# Designing a nanobody against a Parcubacteria plasmid stabilization protein

Target, a plasmid stabilization protein from the Parcubacteria group: MKIIFHRDFHKRYEKMRPSEQKRTDERIRIFQQNRSHPILNNHTLSYPYEGCRSINITGDLRAVFREIAPDVIRFIIAGTHAELYE

Starting nanobody, numbered sequentially along the chain: QVQLVESGGGVVQPGRSLRLSCAASGSDFIIYIMGWYRQAPGKQRELVASINIESGYTNYADSVKGRFTISRDNSKNTMYLQMNSLKPEDTAVYYCYAKVGTSYGNDIVLRGIYWGQGTQVTVSS

Predicted starting complex, target first:
């Protein structure tokens, strides 16, 4: 599995608290091993993120991604529910 | 591959300072984030500080904010952690880590996360 981070995801990541950065790294590692792992709550998104999926990081913090080719995952953006929908 | 070597650990009295160093070496690598974890006996690892290599943006855990400063010397491929006003609670093995990738327009392709062997910091009377 190839993991790609869009600049927007990376910019949000650098603003995360260290505990959130640690959890993000842990969730991406779990994703690489089993993208269906229950802790991820991996699910499809609707408007305005049609064609994307989400995984849970911690609390209300989410990572939004898309599979752009077989086994190639691009993380587009991260944010709390409010940040993603407002 | 990337190799990380920590140095600067030791035994100090409360209220004193230490500076940790992390030298990165290897071939064909671009580090985009570096940071410091610590692990005290019987506890989970804690990310205490991180730095975005391109932007210089830094983050600190609340437990060390105002006392620790992460920095980088661009000319030496070395990261530092200046630890001031040390407390017994800061006693831990400190691990350097680096996130390595390849830039691709507005994308970073993840290549890996690399860890040093750790350096012991002990704050005791």
């Amino acid at each position: 599995m190839k993991i790609i981070f869009h600049r927007d995801f990376h910019k949000r990541y650098e603003k995360m608290r260290p505990s959130e950065q640690k959890r993000t790294d842990e969730r991406i590692r779990i994703f690489q091993q089993n993208r269906s792992h229950p802790i991820l709550n991996n699910h499809t998104l609707s408007y305005p993120y049609e064609g994307c999926r989400s995984i849970n990081i911690t609390g209300d913090l989410r990572a939004v991604f898309r599979e752009i080719a077989p086994d190639v995952i691009r993380f587009i953006i991260a944010g709390t529910h409010a940040e993603l929908y407002e | 591959q990337v190799q990380l070597v920590e140095s600067g650990g030791g035994v100090v009295q409360p209220g004193r300072s230490l500076r940790l160093s992390c030298a990165a070496s290897g071939s064909d690598f671009i580090i985009y984030i570096m940071g410091w974890y610590r692990q005290a006996p019987g506890k989970q690892r804690e990310l205490v500080a991180s730095i975005n290599i391109e932007s210089g943006y830094t983050n600190y855990a609340d437990s060390v904010k105002g006392r620790f400063t992460i920095s980088r010397d661009n000319s030496k491929n070395t990261m530092y952690l200046q630890m001031n006003s040390l407390k017994p609670e800061d006693t831990a093995v400190y691990y350097c880590y680096a996130k390595v990738g390849t830039s691709y327009g507005n994308d970073i392709v993840l290549r890996g996360i690399y860890w040093g062997q750790g350096t012991q910091v002990t704050v005791s009377s």

All structures and binding effects described here were computed, not measured.

## Round 1: S55G and I113R

Together, S55G and I113R were predicted to be very harmful. In the starting binder, Ser55 in CDR2 hydrogen-bonded to the target's Glu14, and Ile113 in CDR3 rested against its Asp25. Glycine removed the hydroxyl, while arginine added length and charge. The variant had no reliable binding pose, and neither change could be blamed individually. The starting design remained the current lead.

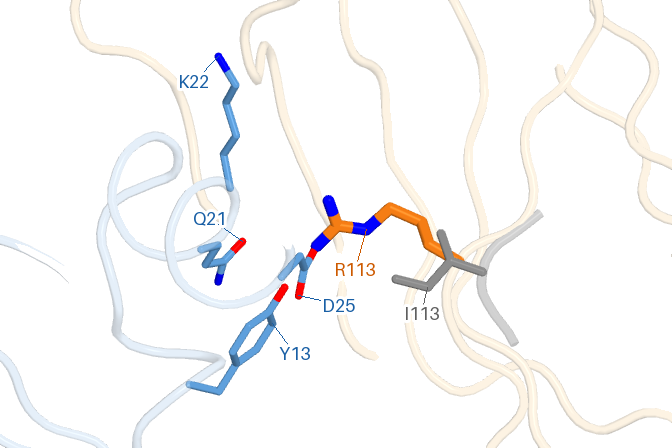
I113R overlaid on the earlier pose near target Tyr13, Gln21, Lys22 and Asp25, with the old side chain gray, the new one orange and target residues blue. The close-ups each come from a single predicted structure, whose polar contacts are dashed; the text counts only contacts that most of the models share.

## Round 2: K99R and L110E

The CDR3 pair K99R and L110E was predicted to be severely harmful and was discarded. Lys99 had made a hydrogen bond to target Tyr13 and a salt bridge to Asp25. Leu110 had lain against target Ile3 and Phe5, pairing its backbone with Ile3. No dependable pose emerged. Glutamate plausibly suited that hydrophobic patch poorly, although the bulkier arginine may also have contributed.

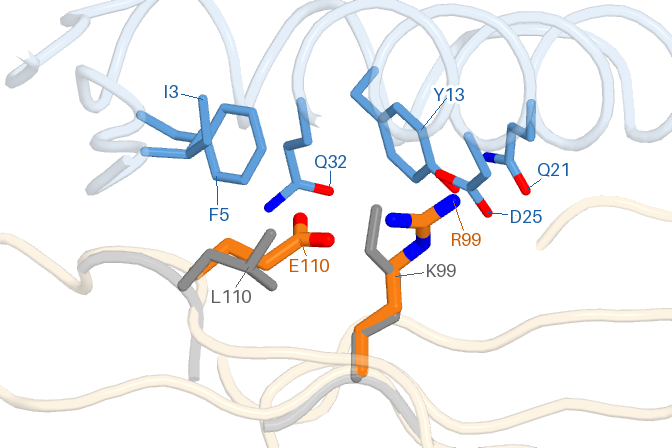
K99R and L110E overlaid on the earlier pose, with target Ile3, Phe5, Tyr13 and Asp25.

## Round 3: N59R

On its own, N59R in CDR2 was predicted to be very harmful. Asn59 had hydrogen-bonded to the backbone of target Glu14 and Met16 while touching Pro18. Arginine kept the Met16 and Pro18 contacts but lost the bond to Glu14, suggesting that a short amide fitted this stretch of backbone better. The current lead kept asparagine.

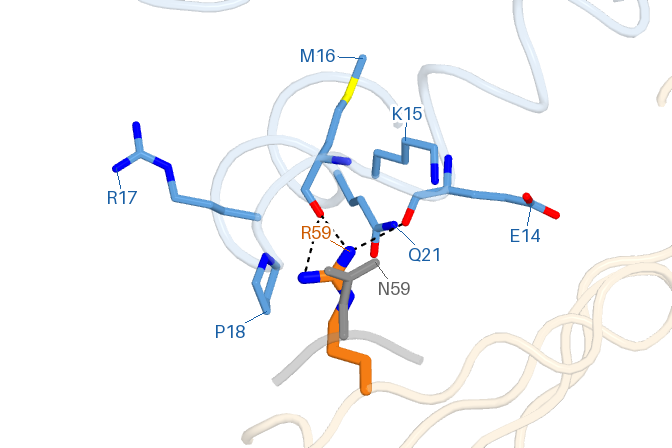
N59R beside target Glu14, Met16 and Pro18.

## Round 4: S50E and S55K

Combining S50E with S55K was predicted to be strongly harmful, so neither was retained. These CDR2 serines had hydrogen-bonded to the target's Gln21 and Glu14, respectively. Lysine might in principle have paired with Glu14, but the model could not place the variant with confidence. One or both long, charged side chains may have been too large for the site.

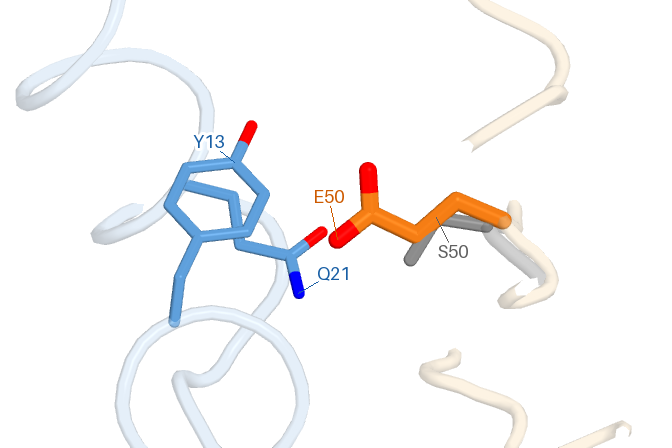
S50E overlaid on the earlier pose, near target Tyr13 and Gln21.

## Round 5: N106I

N106I in CDR3 was predicted to be harmful and was dropped. Asn106 had shared a backbone hydrogen bond with target Arg7, whereas isoleucine only packed against it. New packing of binder Lys99 on target Tyr13, and binder Asp107 on target Phe5, did not compensate. The branched side chain may have disfavored the loop shape needed for backbone pairing.

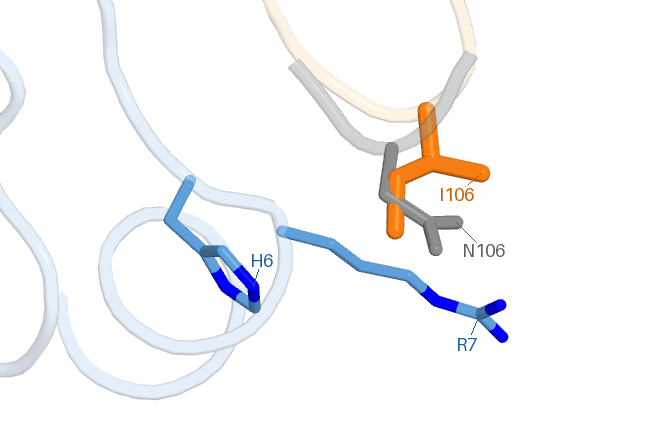
N106I next to target His6 and Arg7.

## Round 6: S55Y and D107E

S55Y with D107E was predicted to be highly harmful, leaving the current lead in place. Besides Ser55's bond to target Glu14, this pair disturbed CDR3 Asp107, which had touched target Ile4 and formed a salt bridge with Arg74. Both replacements kept a similar polar group but held it farther from the backbone. No trustworthy pose was found to show whether either extension was tolerated.

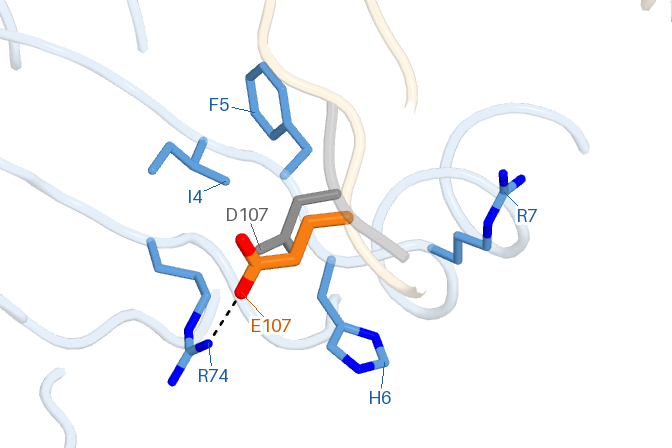
D107E among target Ile4, Phe5, His6, Arg7 and Arg74.

## Round 7: N52S

N52S in CDR2 was predicted to be helpful, and the variant became the current lead. Asn52 had hydrogen-bonded to target His10 and Glu14. Serine lost the His10 bond in this model but still bonded to and packed against Glu14, and binder Glu54 gained a salt bridge to target Arg7. The smaller residue may have let the loop settle more comfortably against the helix.

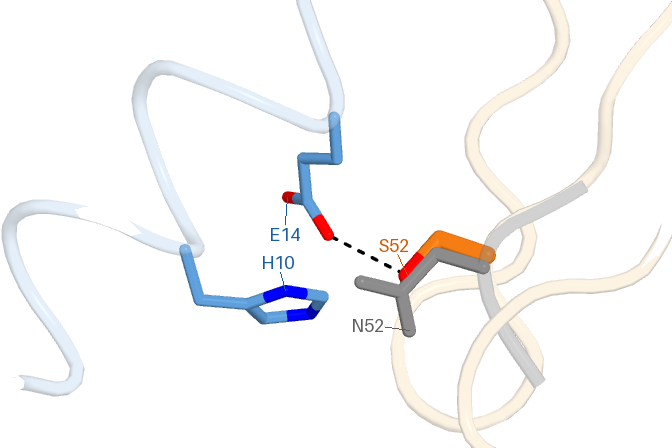
N52S facing target His10 and Glu14.

## Round 8: I33R

In CDR1, I33R was predicted to be very harmful and was not kept. Ile33 had packed against the rings of target His10 and Tyr13. Arginine touched Tyr13 and Glu14 instead, without forming a salt bridge. Binder Asn59 gained a hydrogen bond to target Gln21, but binder Glu54 lost its link to Arg7. A flexible, charged side chain was probably a poor substitute for nonpolar packing here.

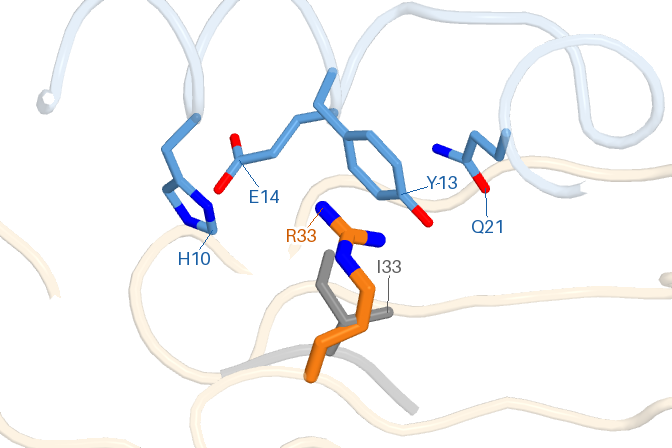
I33R with target His10, Tyr13, Glu14 and Gln21.

## Round 9: N59D

Despite its similar size, the replacement N59D was predicted to be severely harmful and was set aside. Aspartate still touched target Pro18 and gained a salt bridge to Lys22, but lost the hydrogen bond to the Glu14 backbone. The pose shifted: binder Tyr32 moved onto target Tyr13 and Glu14, while binder Ile33 left His10 and Tyr13, and binder Tyr37 left Lys22. Aspartate lacks asparagine's side-chain hydrogen-bond donor, which may have been holding the binder in register.

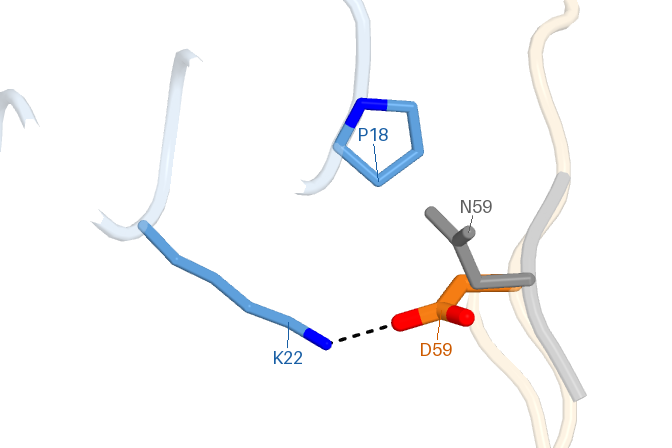
N59D near target Pro18 and Lys22, with the old binder overlaid on the new pose.

## Round 10: S55P

S55P was predicted to be very harmful by itself and was rejected. Proline removed the hydroxyl that had bonded to target Glu14, and no reliable pose remained. It also restricts the backbone, so either the missing bond or a distorted CDR2 could have been responsible.

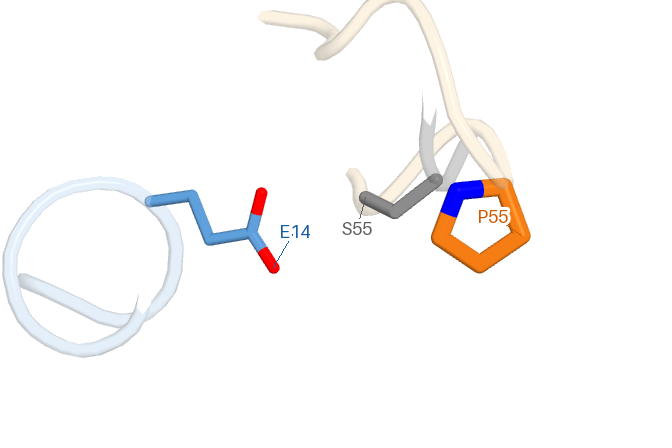
S55P overlaid on the earlier pose beside target Glu14.

## Round 11: D107K and I108L

Made together, D107K and I108L were predicted to be strongly harmful, and the current lead stood. Binder Asp107 had paired with target Arg74, while Ile108 had bonded backbone to backbone with target Phe5 and packed on His10. The variant lacked a credible pose. Repulsion between lysine and Arg74 was a plausible cause, but leucine's different branching was not tested separately.

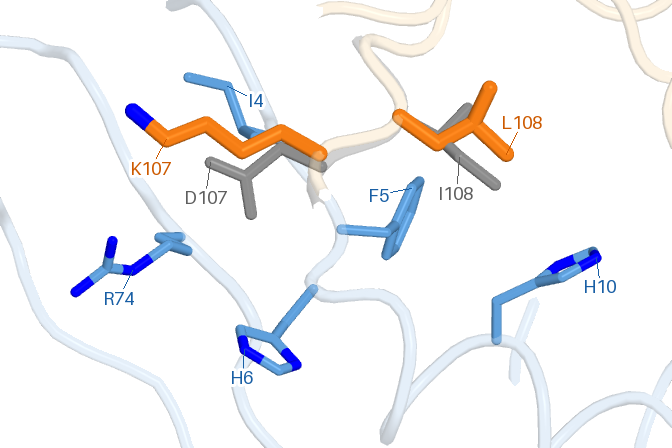
D107K and I108L with target Ile4, Phe5, His10 and Arg74.

## Round 12: I33R and E54V

Pairing I33R with E54V was predicted to be very harmful, and both were discarded. Arginine again replaced the binder's nonpolar contact with target His10 and Tyr13, and valine removed the CDR2 charge that had paired with target Arg7. The binder could not be placed reliably. Since I33R had already fared badly alone, this revealed little about Glu54.

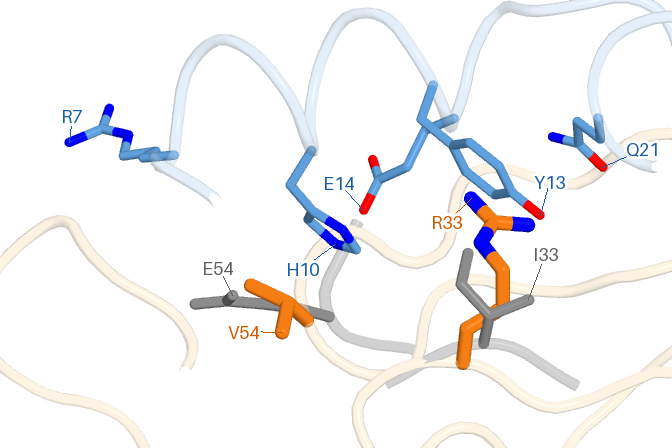
I33R and E54V near target Arg7, His10, Tyr13 and Glu14.

## Round 13: F29S and I33F

The CDR1 pair F29S and I33F was predicted to be helpful, and both were carried into the current lead. Position 29 made no consistent target contact before or after. Phe33 kept isoleucine's contacts with target His10 and Tyr13 and extended to Glu14 and Gln21. Broader packing by the flat ring was a likely explanation, though an indirect effect of Ser29 could not be excluded.

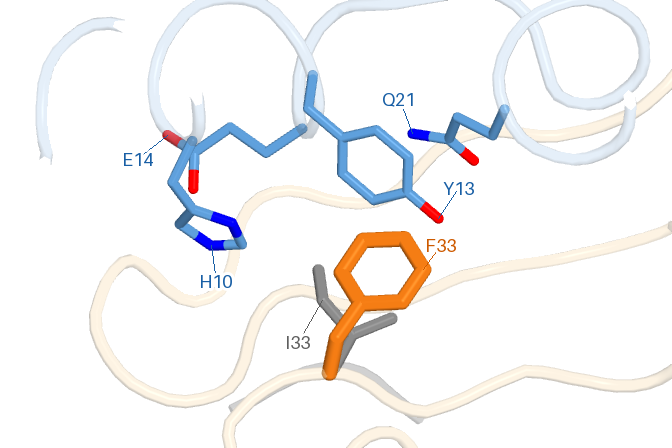
I33F against target His10, Tyr13, Glu14 and Gln21.

## Round 14: F33S and R111G

F33S with R111G was predicted to be harmful, so neither went forward. Ser33 kept none of phenylalanine's contacts. Hydrogen bonds present in the current lead, from binder Ser52 to target His10 and binder Tyr97 to target Asp25, also disappeared. Position 111 in CDR3 had no stable target contact in either form. The lost packing could explain the result, although glycine may also have loosened the loop.

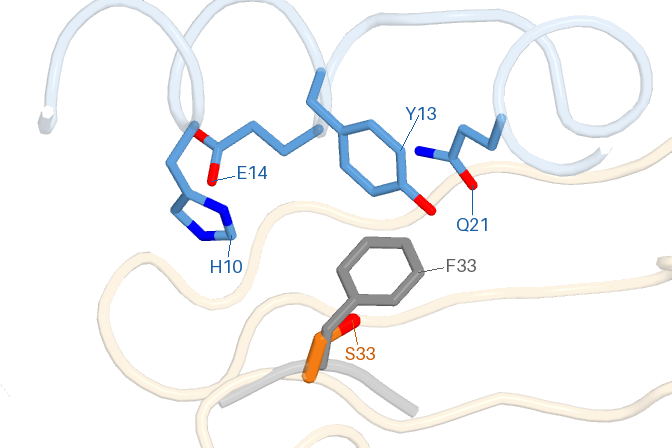
F33S beside target His10, Tyr13, Glu14 and Gln21.

## Round 15: Y57R

Y57R in CDR2 was predicted to be harmless but brought no clear gain, so tyrosine stayed. Arginine preserved the packing on target Glu14 and Lys15 and added a hydrogen bond to the Glu14 backbone. Binder Ser103 also bonded to target Arg7. Either long side chain could apparently cover this surface, and the contacts did not explain why the extra bonds made no difference.

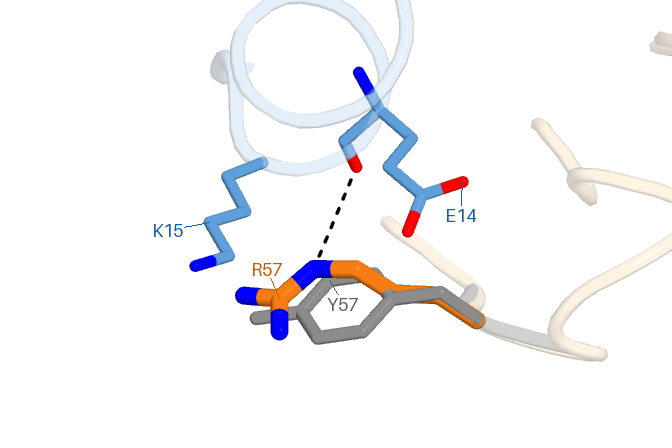
Y57R alongside target Glu14 and Lys15.

## Round 16: N106D

The prediction for N106D was that it would be harmless, with too little difference to replace the current lead. Aspartate lost asparagine's packing on target His6 but kept the backbone hydrogen bond with Arg7. Compared with the isoleucine tried earlier, this suggested that a small polar residue preserved the backbone pairing, whether charged or not.

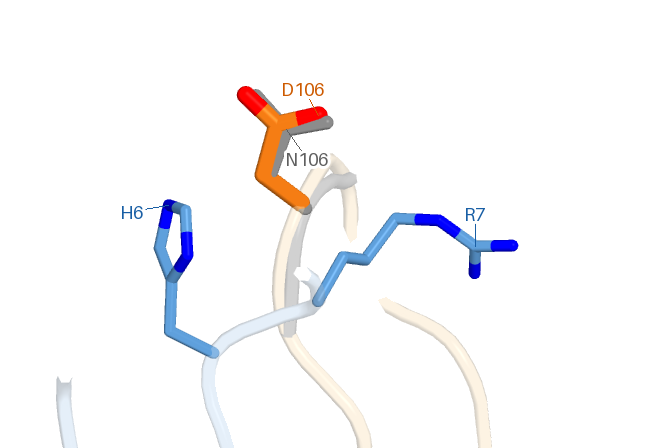
N106D next to target His6 and Arg7.

## Round 17: S103Y

S103Y in CDR3 was predicted to be neutral and was not adopted. Neither serine nor tyrosine touched the target consistently, so the added ring probably had room without finding anything useful to pack against.

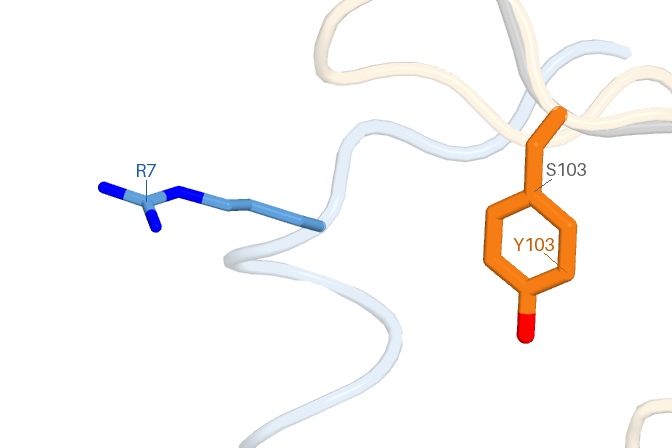
S103Y in the vicinity of target Arg7.

## Round 18: Y104I and N106D

Jointly, Y104I and N106D were predicted to be harmless, and the current lead was unchanged. Neither residue at CDR3 position 104 made a lasting target contact. Asp106 kept both the packing on target His6 and the backbone bond with Arg7, consistent with the earlier tolerance of aspartate.

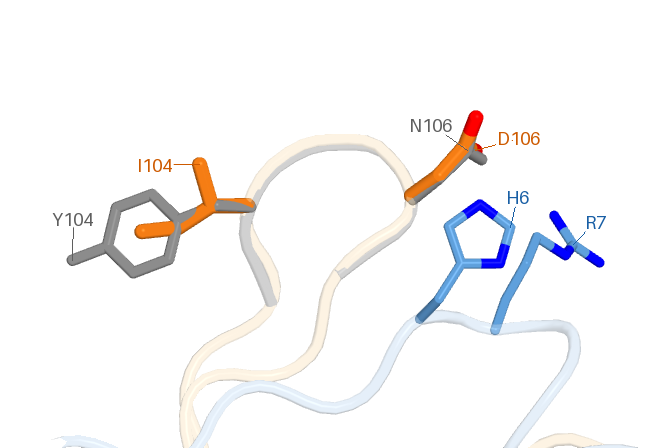
Y104I and N106D, with target His6 and Arg7.

## Round 19: Y32L and D107S

Y32L with D107S was predicted to be very harmful and was not retained. Leu32 in CDR1 still packed on target His10, and Ser107 on Ile4, but the salt bridge to Arg74 became a hydrogen bond. Binder Phe33 lost target Gln21, framework Tyr37 and Arg45 lost target Lys22, and binder Glu54 came close to the like-charged target Glu14. New contacts from binder Ser103 and Tyr104 to target Arg7 and Ile4 did not compensate. Either change may have unsettled the wider interface.

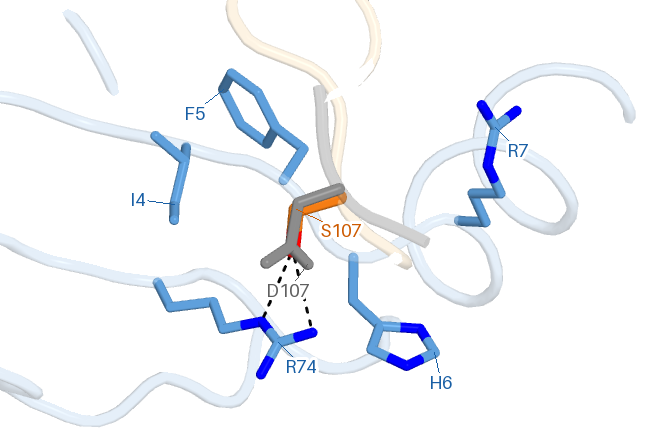
D107S among target Ile4, Phe5, His6, Arg7 and Arg74.

## What the predictions favor

The best design came from round 13 and carried F29S, I33F and N52S. It was predicted to bind better than the start, with a confidently modelled interface.

Final nanobody: QVQLVESGGGVVQPGRSLRLSCAASGSDSIIYFMGWYRQAPGKQRELVASISIESGYTNYADSVKGRFTISRDNSKNTMYLQMNSLKPEDTAVYYCYAKVGTSYGNDIVLRGIYWGQGTQVTVSS

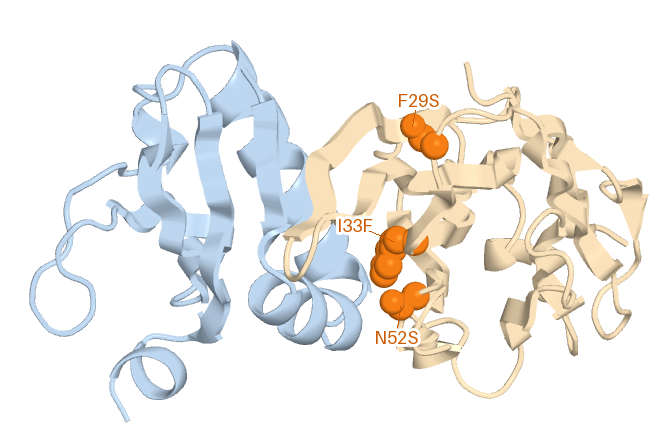
The final complex, with the target pale blue, the binder pale orange and the side chains that differ from the start as orange spheres.

Along the target's first strand and the start of its helix, the predictions favor backbone pairing by binder residues 106, 108 and 110. Position 106 accepted asparagine or aspartate, but not isoleucine. The best design kept hydrophobic Ile108 and Leu110 against target His10, Ile3 and Phe5, and acidic Asp107 opposite Arg74, although these were only ever changed in pairs.

On the helical face, the predictions favor a large nonpolar residue at binder position 33, with phenylalanine covering target His10, Tyr13, Glu14 and Gln21. Around it, they favor short polar groups: Ser52 and Ser55 toward target Glu14, and Asn59 toward the adjoining backbone. Binder Ser50 at target Gln21, Lys99 at Tyr13 and Asp25, and the framework contacts with Pro18 and Lys22 completed the interface. Binder positions 57, 103 and 104 tolerated the replacements tried.

The predictions argue against arginine at binder position 33, arginine or aspartate at 59, and proline at 55. They also caution against trading close packing or backbone hydrogen bonds for a charge that merely looks complementary.